Tuning a nanobody against thioredoxin

The starting design is a 117-residue nanobody that sits over the active-site face of a bacterial thioredoxin, using all three CDRs and some framework. The structures and outcomes that follow are unverified predictions, computed rather than measured.

Target sequence: MSEEQMLILDDENFYNKTRSGLILVDFYADWCGPCKMLAPVLEAAAARLGSKATIAKLDIDASHKIAGSFQVTSVPTMILFKDGKEVNRLVGLRDEEAIVNFVLAAQ

Starting nanobody: QVQLQESGGGLVQPGGSLRLSCAASGSTLSDYNVGWYRQAPGKQRELVAAIFSTGSTYYADSVKGRFTISRDNAKNTVYLQMNSLKPEDTAVYYCTAVRDYSIEPYWGQGTQVTVSS

A model of the two together, with the target as the first chain:
Amino acid sequence: MSEEQMLILDDENFYNKTRSGLILVDFYADWCGPCKMLAPVLEAAAARLGSKATIAKLDIDASHKIAGSFQVTSVPTMILFKDGKEVNRLVGLRDEEAIVNFVLAAQ
Amino acid sequence: QVQLQESGGGLVQPGGSLRLSCAASGSTLSDYNVGWYRQAPGKQRELVAAIFSTGSTYYADSVKGRFTISRDNAKNTVYLQMNSLKPEDTAVYYCTAVRDYSIEPYWGQGTQVTVSS
Repeated sequence: MSEEQMLILDDENFYNKTRSGLILVDFYADWCGPCKMLAPVLEAAAARLGSKATIAKLDIDASHKIAGSFQVTSVPTMILFKDGKEVNRLVGLRDEEAIVNFVLAAQ
Repeated sequence: QVQLQESGGGLVQPGGSLRLSCAASGSTLSDYNVGWYRQAPGKQRELVAAIFSTGSTYYADSVKGRFTISRDNAKNTVYLQMNSLKPEDTAVYYCTAVRDYSIEPYWGQGTQVTVSS
């Protein structure tokens, strides 16, 4: 049993970890209340998605290069990558069903 | 544009119960995702429970089975029923409200809960 269902991304590993597959990246900050509320929703979504997709997180205060490259100006922002390319994004809090449907629509 | 007011905190013995209220004005709380957070001295604020606009709920592991979050739309209020209280539950409790698709949380001022012999 792994506690690492949530992949941690930063400026150093972002492109290597996102180059293949379907990956939803949660851009967050520690000061962001709604981000804290989103975290358990993403854990539940990851469990439902299983091997179909990976959910990852990136701290915008720790990883300025990547956050800047994708023009993330507000949190939470969830960006969906397919084989290394951004295909869609969500800004603001969502429930589990909305996130699962958002990811699966891009299959 | 929504204002939140918490109430129901106080001093209680271990094993006791309290019900916190988060009453809203300025907007209808039923369209919001509402969370209860707590912060003990010297610790970071932690999410304790949430009730989403869909009706789904979340509880932190530390409170599962003891706390229940609920919504009364007629009173525009969200409640946190806290049972079997422990000294570790001592904290200032805050409610927050965030719409779907929003990044803008609204916060109450907090209510103190103290669990002590």

Numbering runs sequentially along each chain, not by an antibody scheme. In CDR3, Y101 and S102 pair backbones with target L93, I103 lies against target S74 and V75, and V98 and P105 meet target P34. N33 in CDR1 rests on target L93, while F52 and Y58 in CDR2 cover target V41 and P40. From the framework, L47 touches target M37, and Y37 reaches target G33 and K36. This design is the first lead, and each round builds on the current lead.

Round 1 tries F52W+Y58F, which is predicted to lower affinity sharply. The substitutions enlarge the ring on target V41 and take the hydroxyl off the ring on target P40. No reliable pose emerges, so contacts cannot tell us why.

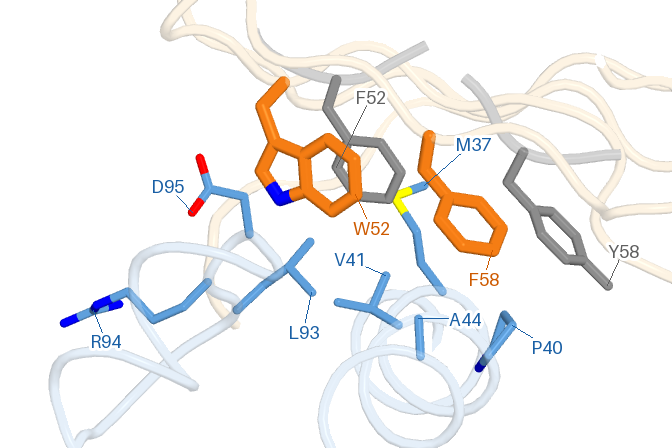
F52W+Y58F near target P40 and V41, with old side chains gray, new ones orange and target residues blue. In every panel, a dashed line is a polar contact in that particular model; the text follows the consensus of the predictions, so the two can differ.

In round 2, N33Y+G35V has far lower predicted affinity than the current lead. These CDR1 positions lay against target L93 and just within reach of target M37. The variant cannot be placed with confidence, perhaps because there is little room for added bulk.

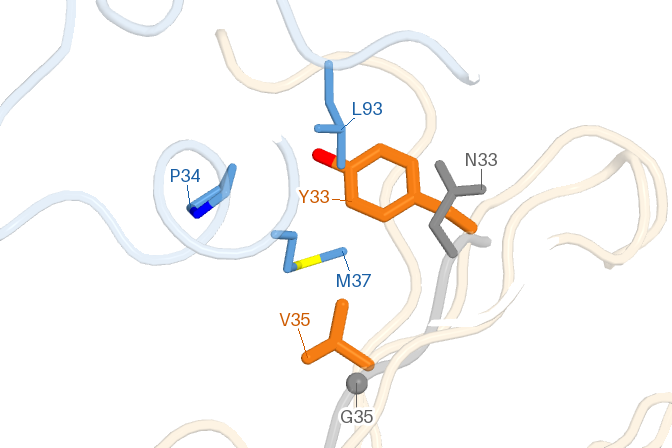
N33Y+G35V beside target P34, M37 and L93.

Round 3, F52W+Y101F, is expected to strongly disfavor binding. Y101 leaned on target R94 and bonded to target L93 through its backbone, which phenylalanine could also do. The new pose is uncertain and the loss unexplained.

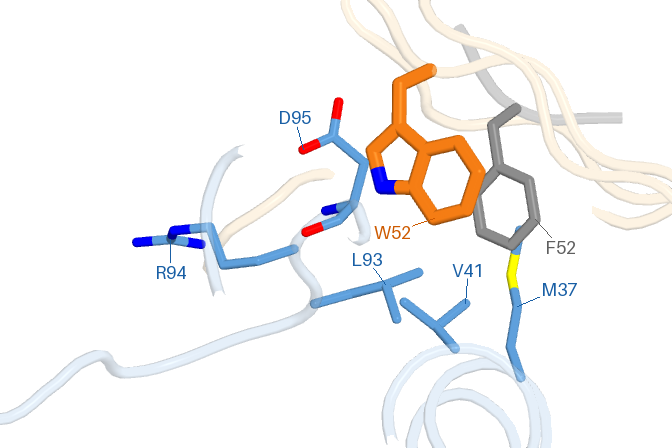
F52W with target M37, V41 and L93 to D95.

Round 4, S102G+I103S in CDR3, likely favors complex formation by a wide margin and becomes the current lead. Position 102 moves its backbone hydrogen bond from target L93 to V75, and position 103 trades packing on target S74 and V75 for a backbone bond to target G33. The pose shifts: F52 leaves target V41 for L93 and D95, L47 gains target P40, and Y37 lets go of target G33 and K36. Smaller residues plausibly let the main chain settle closer, though neither substitution can take the credit alone.

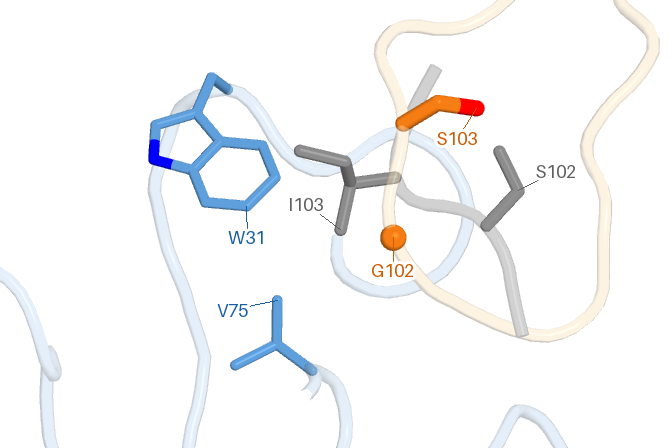
S102G+I103S near target W31 and V75, with the old binder laid onto the new pose.

Honestly, F52Y+P105A in round 5 looks like a large step backward in predicted binding. Y52 returns to target V41 and bonds to the backbone of target M37, while position 105 moves from target G33 to P34. Y37 regains its original contacts and S56 loses its hold on target D95, suggesting a slide back toward the starting pose.

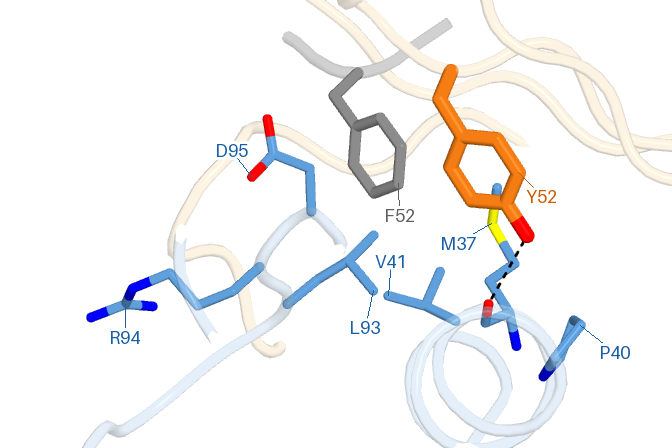
F52Y among target M37, V41, L93 and D95.

G35V+V98I, in round 6, is predicted to be strongly affinity-lowering. V35 presses on target M37, which glycine only grazed, and I98 keeps target P34 and M37 but loses G33. Binder L47 and E104 come away from target P40 and W31, respectively. Extra bulk around the methionine may prop the surfaces apart.

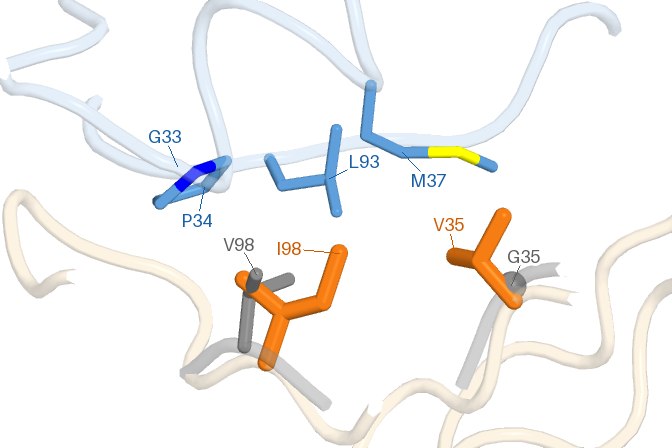
G35V+V98I against target G33, P34 and M37.

With T54Y+Y58F in round 7, predicted affinity is higher, and both CDR2 substitutions carry forward. T54 had no consistent partner, whereas Y54 lies against target D95 and hydrogen-bonds to its side chain and backbone. F58 covers target P40 and V41 as tyrosine did, and F52 picks up target R94. The longer reach of Y54 is an appealing explanation, but it is not tested alone.

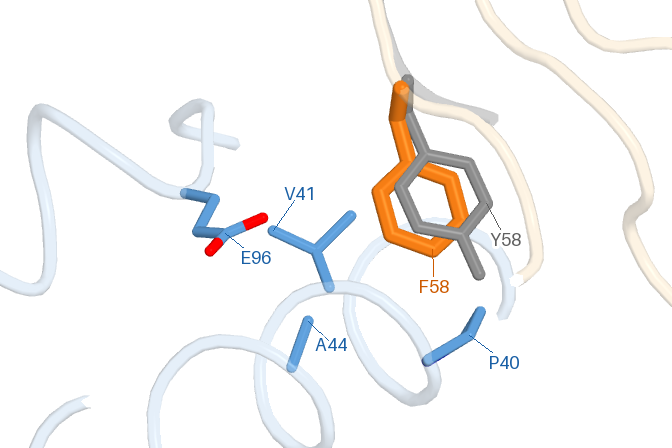
Y58F beside target P40, V41, A44 and E96.

In round 8, V98S+D100L within CDR3 is expected to strongly disfavor binding. V98 covered target G33, P34 and M37, and D100 paired backbones with target L93. No dependable pose remains; losing the valine's nonpolar cover is one possible cause.

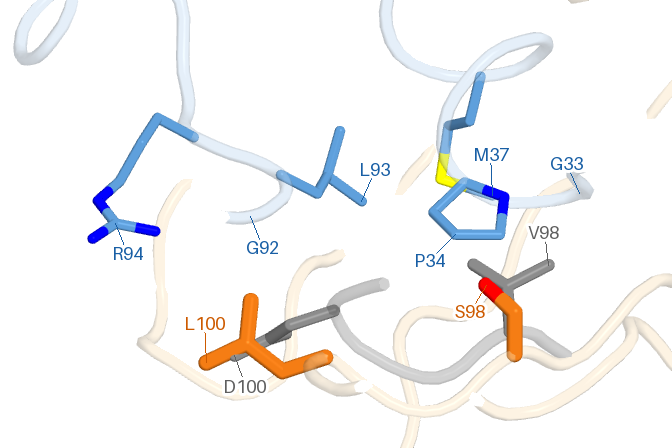
V98S+D100L laid onto the earlier pose, near target P34, M37, L93 and R94.

Round 9 revisits F52W+Y101F, which now likely leaves complex formation about the same. W52 adds target V41 to its contacts with target L93, R94 and D95, and F101 touches target V91 as well as G92. The pair is not kept, but the contrast with round 3 suggests that its effect depends on the surrounding interface.

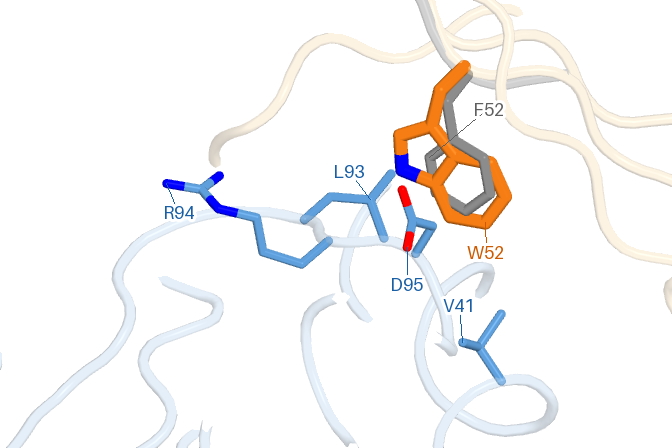
F52W beside target V41, L93, R94 and D95.

F52W+P105D, in round 10, looks like an improvement in predicted binding and becomes the current lead. W52 again reaches target V41, while D105 stays on target G33 and adds a salt bridge to target K36. D100 gains another with target R94, and S103 trades its bond to target G33 for packing on target W31. Matching the target's positive charges may help, although the two substitutions are not separated.

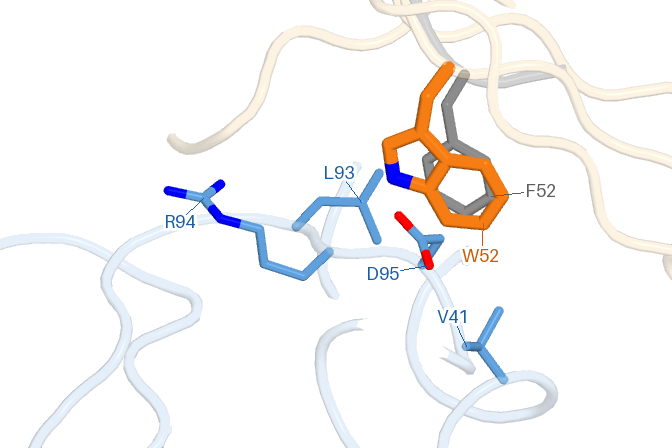
F52W with target V41 and the L93 to D95 stretch.

Round 11, Y54D+G102Y, is predicted to lower affinity greatly. D54 loses contact with target D95, plausibly because it is shorter and carries the same charge. Y102 keeps the backbone bond to target V75 and lies on target W31, but S103 loses that tryptophan, Y101 leaves target S74, and the D100 salt bridge breaks.

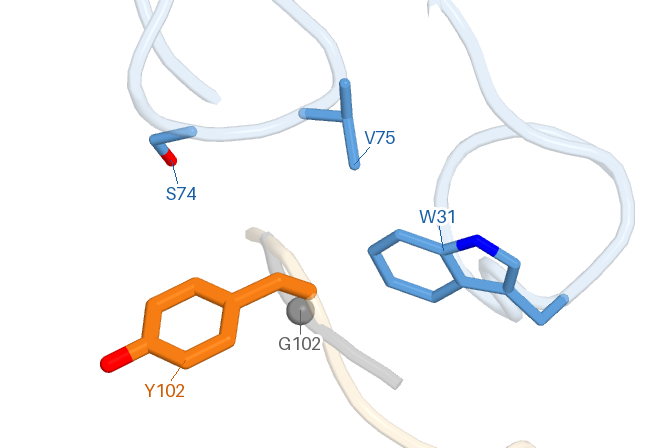
G102Y near target W31, S74 and V75.

For G35Y+F58I in round 12, computed affinity falls far below the current lead's. A large ring replaces the glycine by target M37, and the ring over target P40 and V41 is removed. Without a trustworthy pose, crowding and lost packing remain guesses.

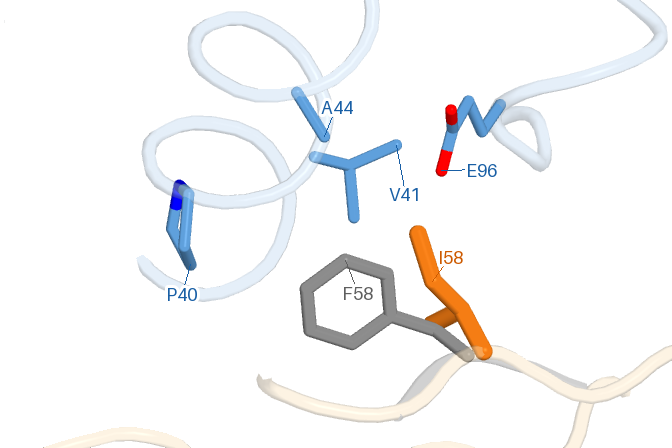
F58I laid onto the earlier pose, near target P40, V41 and A44.

G35N+F58L, at the same sites in round 13, is also expected to strongly disfavor binding, again with no settled pose. Every replacement of binder G35 has fared badly, hinting at tight space beside target M37, though each came with a second substitution.

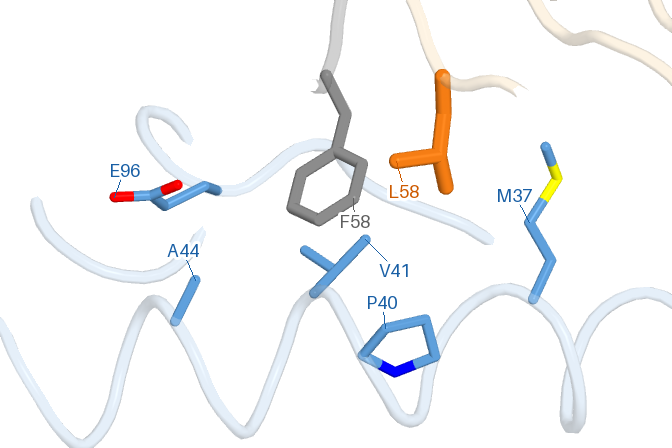
F58L with target M37, P40 and V41.

In round 14, D100L+G102K likely disfavors complex formation heavily. L100 still touches target L93 but loses the backbone bond to it, along with the salt bridge to target R94. K102 gives up the bond to target V75 and merely brushes target P34, while Y101 leaves target S74. Side-chain changes can apparently dislodge the loop's main-chain anchors.

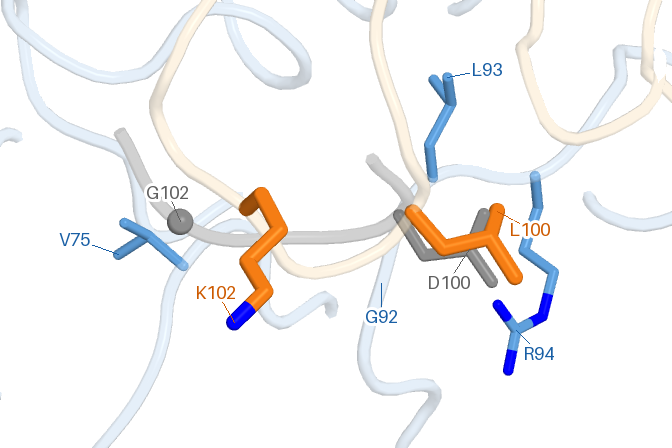
D100L+G102K near target V75, L93 and R94.

Round 15, W52Y+E104M, looks like a step backward in modelled affinity. Y52 gains a hydrogen bond to the backbone of target R94 but no longer reaches target V41, and D100 loses its salt bridge. Position 104 only skims target P34 either way. The broader tryptophan ring may suit this patch better.

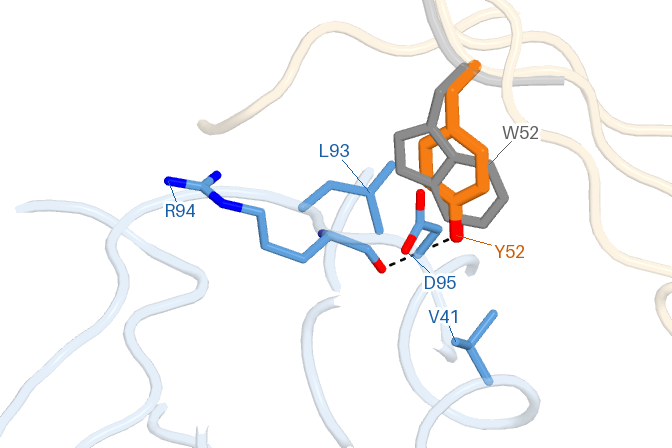
W52Y beside target V41, L93, R94 and D95.

W52N+V98D, in round 16, is predicted to be severely affinity-lowering, and no clear pose forms. Both substitutions make hydrophobic contact residues polar, and burying an aspartate against target P34 and M37 would probably be costly.

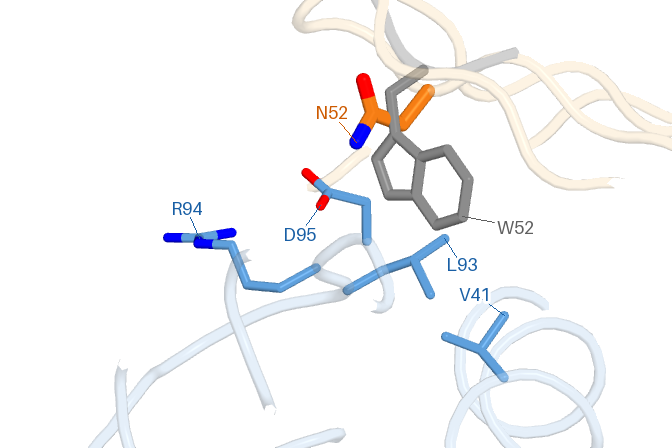
W52N laid onto the earlier pose, near target V41 and L93 to D95.

With G102D+D105H in round 17, predicted affinity is lower. D102 keeps its backbone bond and adds hydrogen bonds to target S74 and V75, while H105 and S103 bond to the backbone of target G33. However, the salt bridges to target K36 and R94 disappear, as does S103's contact with target W31. The added bonds seem not to repay those losses.

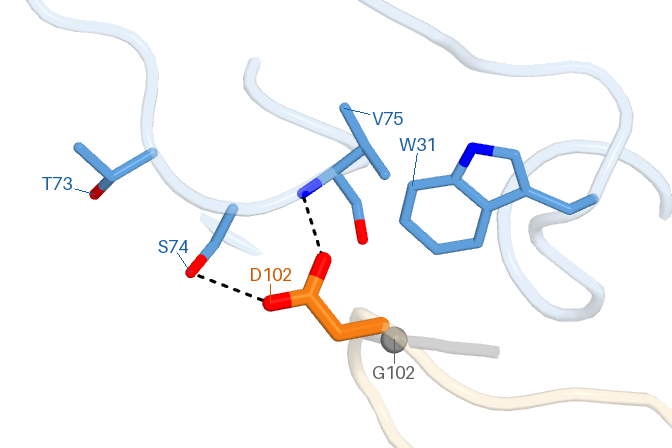
G102D among target W31, T73, S74 and V75.

In round 18, V98R+D100F is expected to strongly disfavor binding. A long, charged side chain replaces the valine on target P34 and M37, and the acid facing target R94 is gone. Either could hurt, but the pose is too uncertain to say.

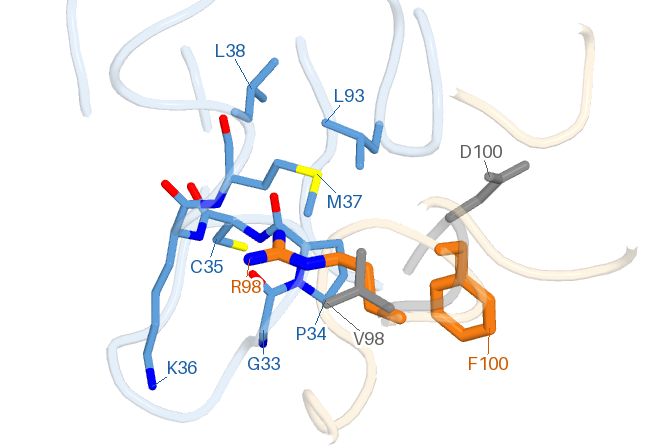
V98R+D100F laid onto the earlier pose, near target G33, P34, M37 and L93.

Round 19, F58Y+Y101L, likely leaves complex formation much as it was and is not kept. Y58 holds the same target P40 and V41. L101 extends from target S74 to V75, P76, V91 and G92, and G102 gains a backbone bond to target G33, but D100 loses its salt bridge. The gains and the loss may cancel.

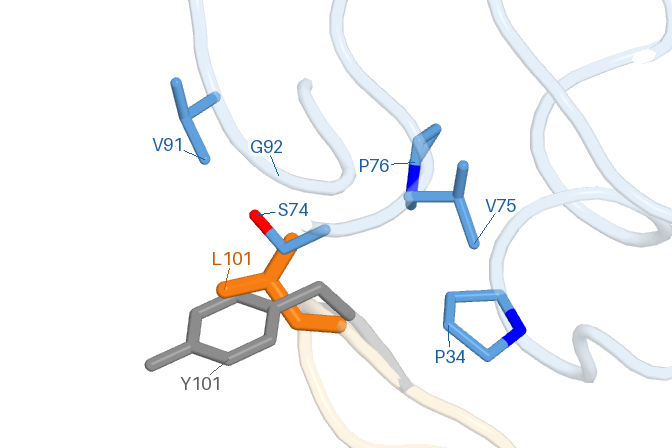
Y101L among target S74, V75, P76, V91 and G92.

The best design overall comes from round 10 and carries F52W+T54Y+Y58F+S102G+I103S+P105D. It is predicted to bind far better than the start, with a confidently modelled interface.

Final nanobody: QVQLQESGGGLVQPGGSLRLSCAASGSTLSDYNVGWYRQAPGKQRELVAAIWSYGSTFYADSVKGRFTISRDNAKNTVYLQMNSLKPEDTAVYYCTAVRDYGSEDYWGQGTQVTVSS

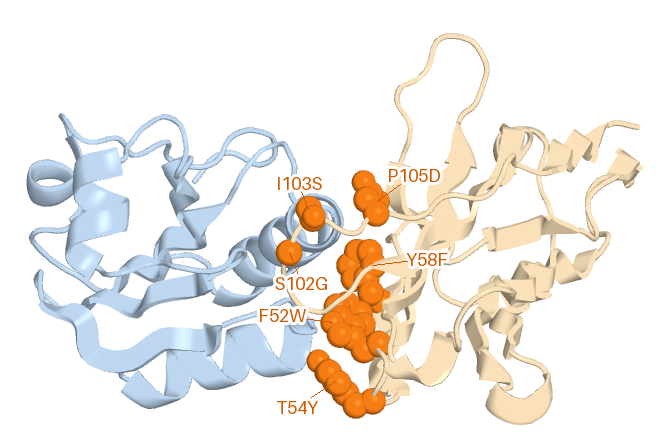
The final complex, with the target pale blue, the binder pale orange and side chains that differ from the start as orange spheres.

For this target, the predictions favor an aromatic CDR2: W52 across target V41 and L93 to D95, phenylalanine or tyrosine at 58 over target P40 and V41, and Y54 joining S56 in hydrogen bonds to target D95. In CDR3 they favor a compact, nonpolar V98 on target P34 and M37, small residues at 102 and 103, and backbone bonds from D100 and G102 to target L93 and V75. Aspartates at 100 and 105 complement target R94 and K36, while position 101 appears to accept several hydrophobic side chains once CDR3 has shifted.

Because substitutions came in pairs, the cautions are inferences too. The predictions argue against any side chain at binder position 35, polar or larger residues at 98, nonpolar replacements at 100, bulky or charged residues at 102, loss of the ring at 52 or 58, and an acid facing target D95.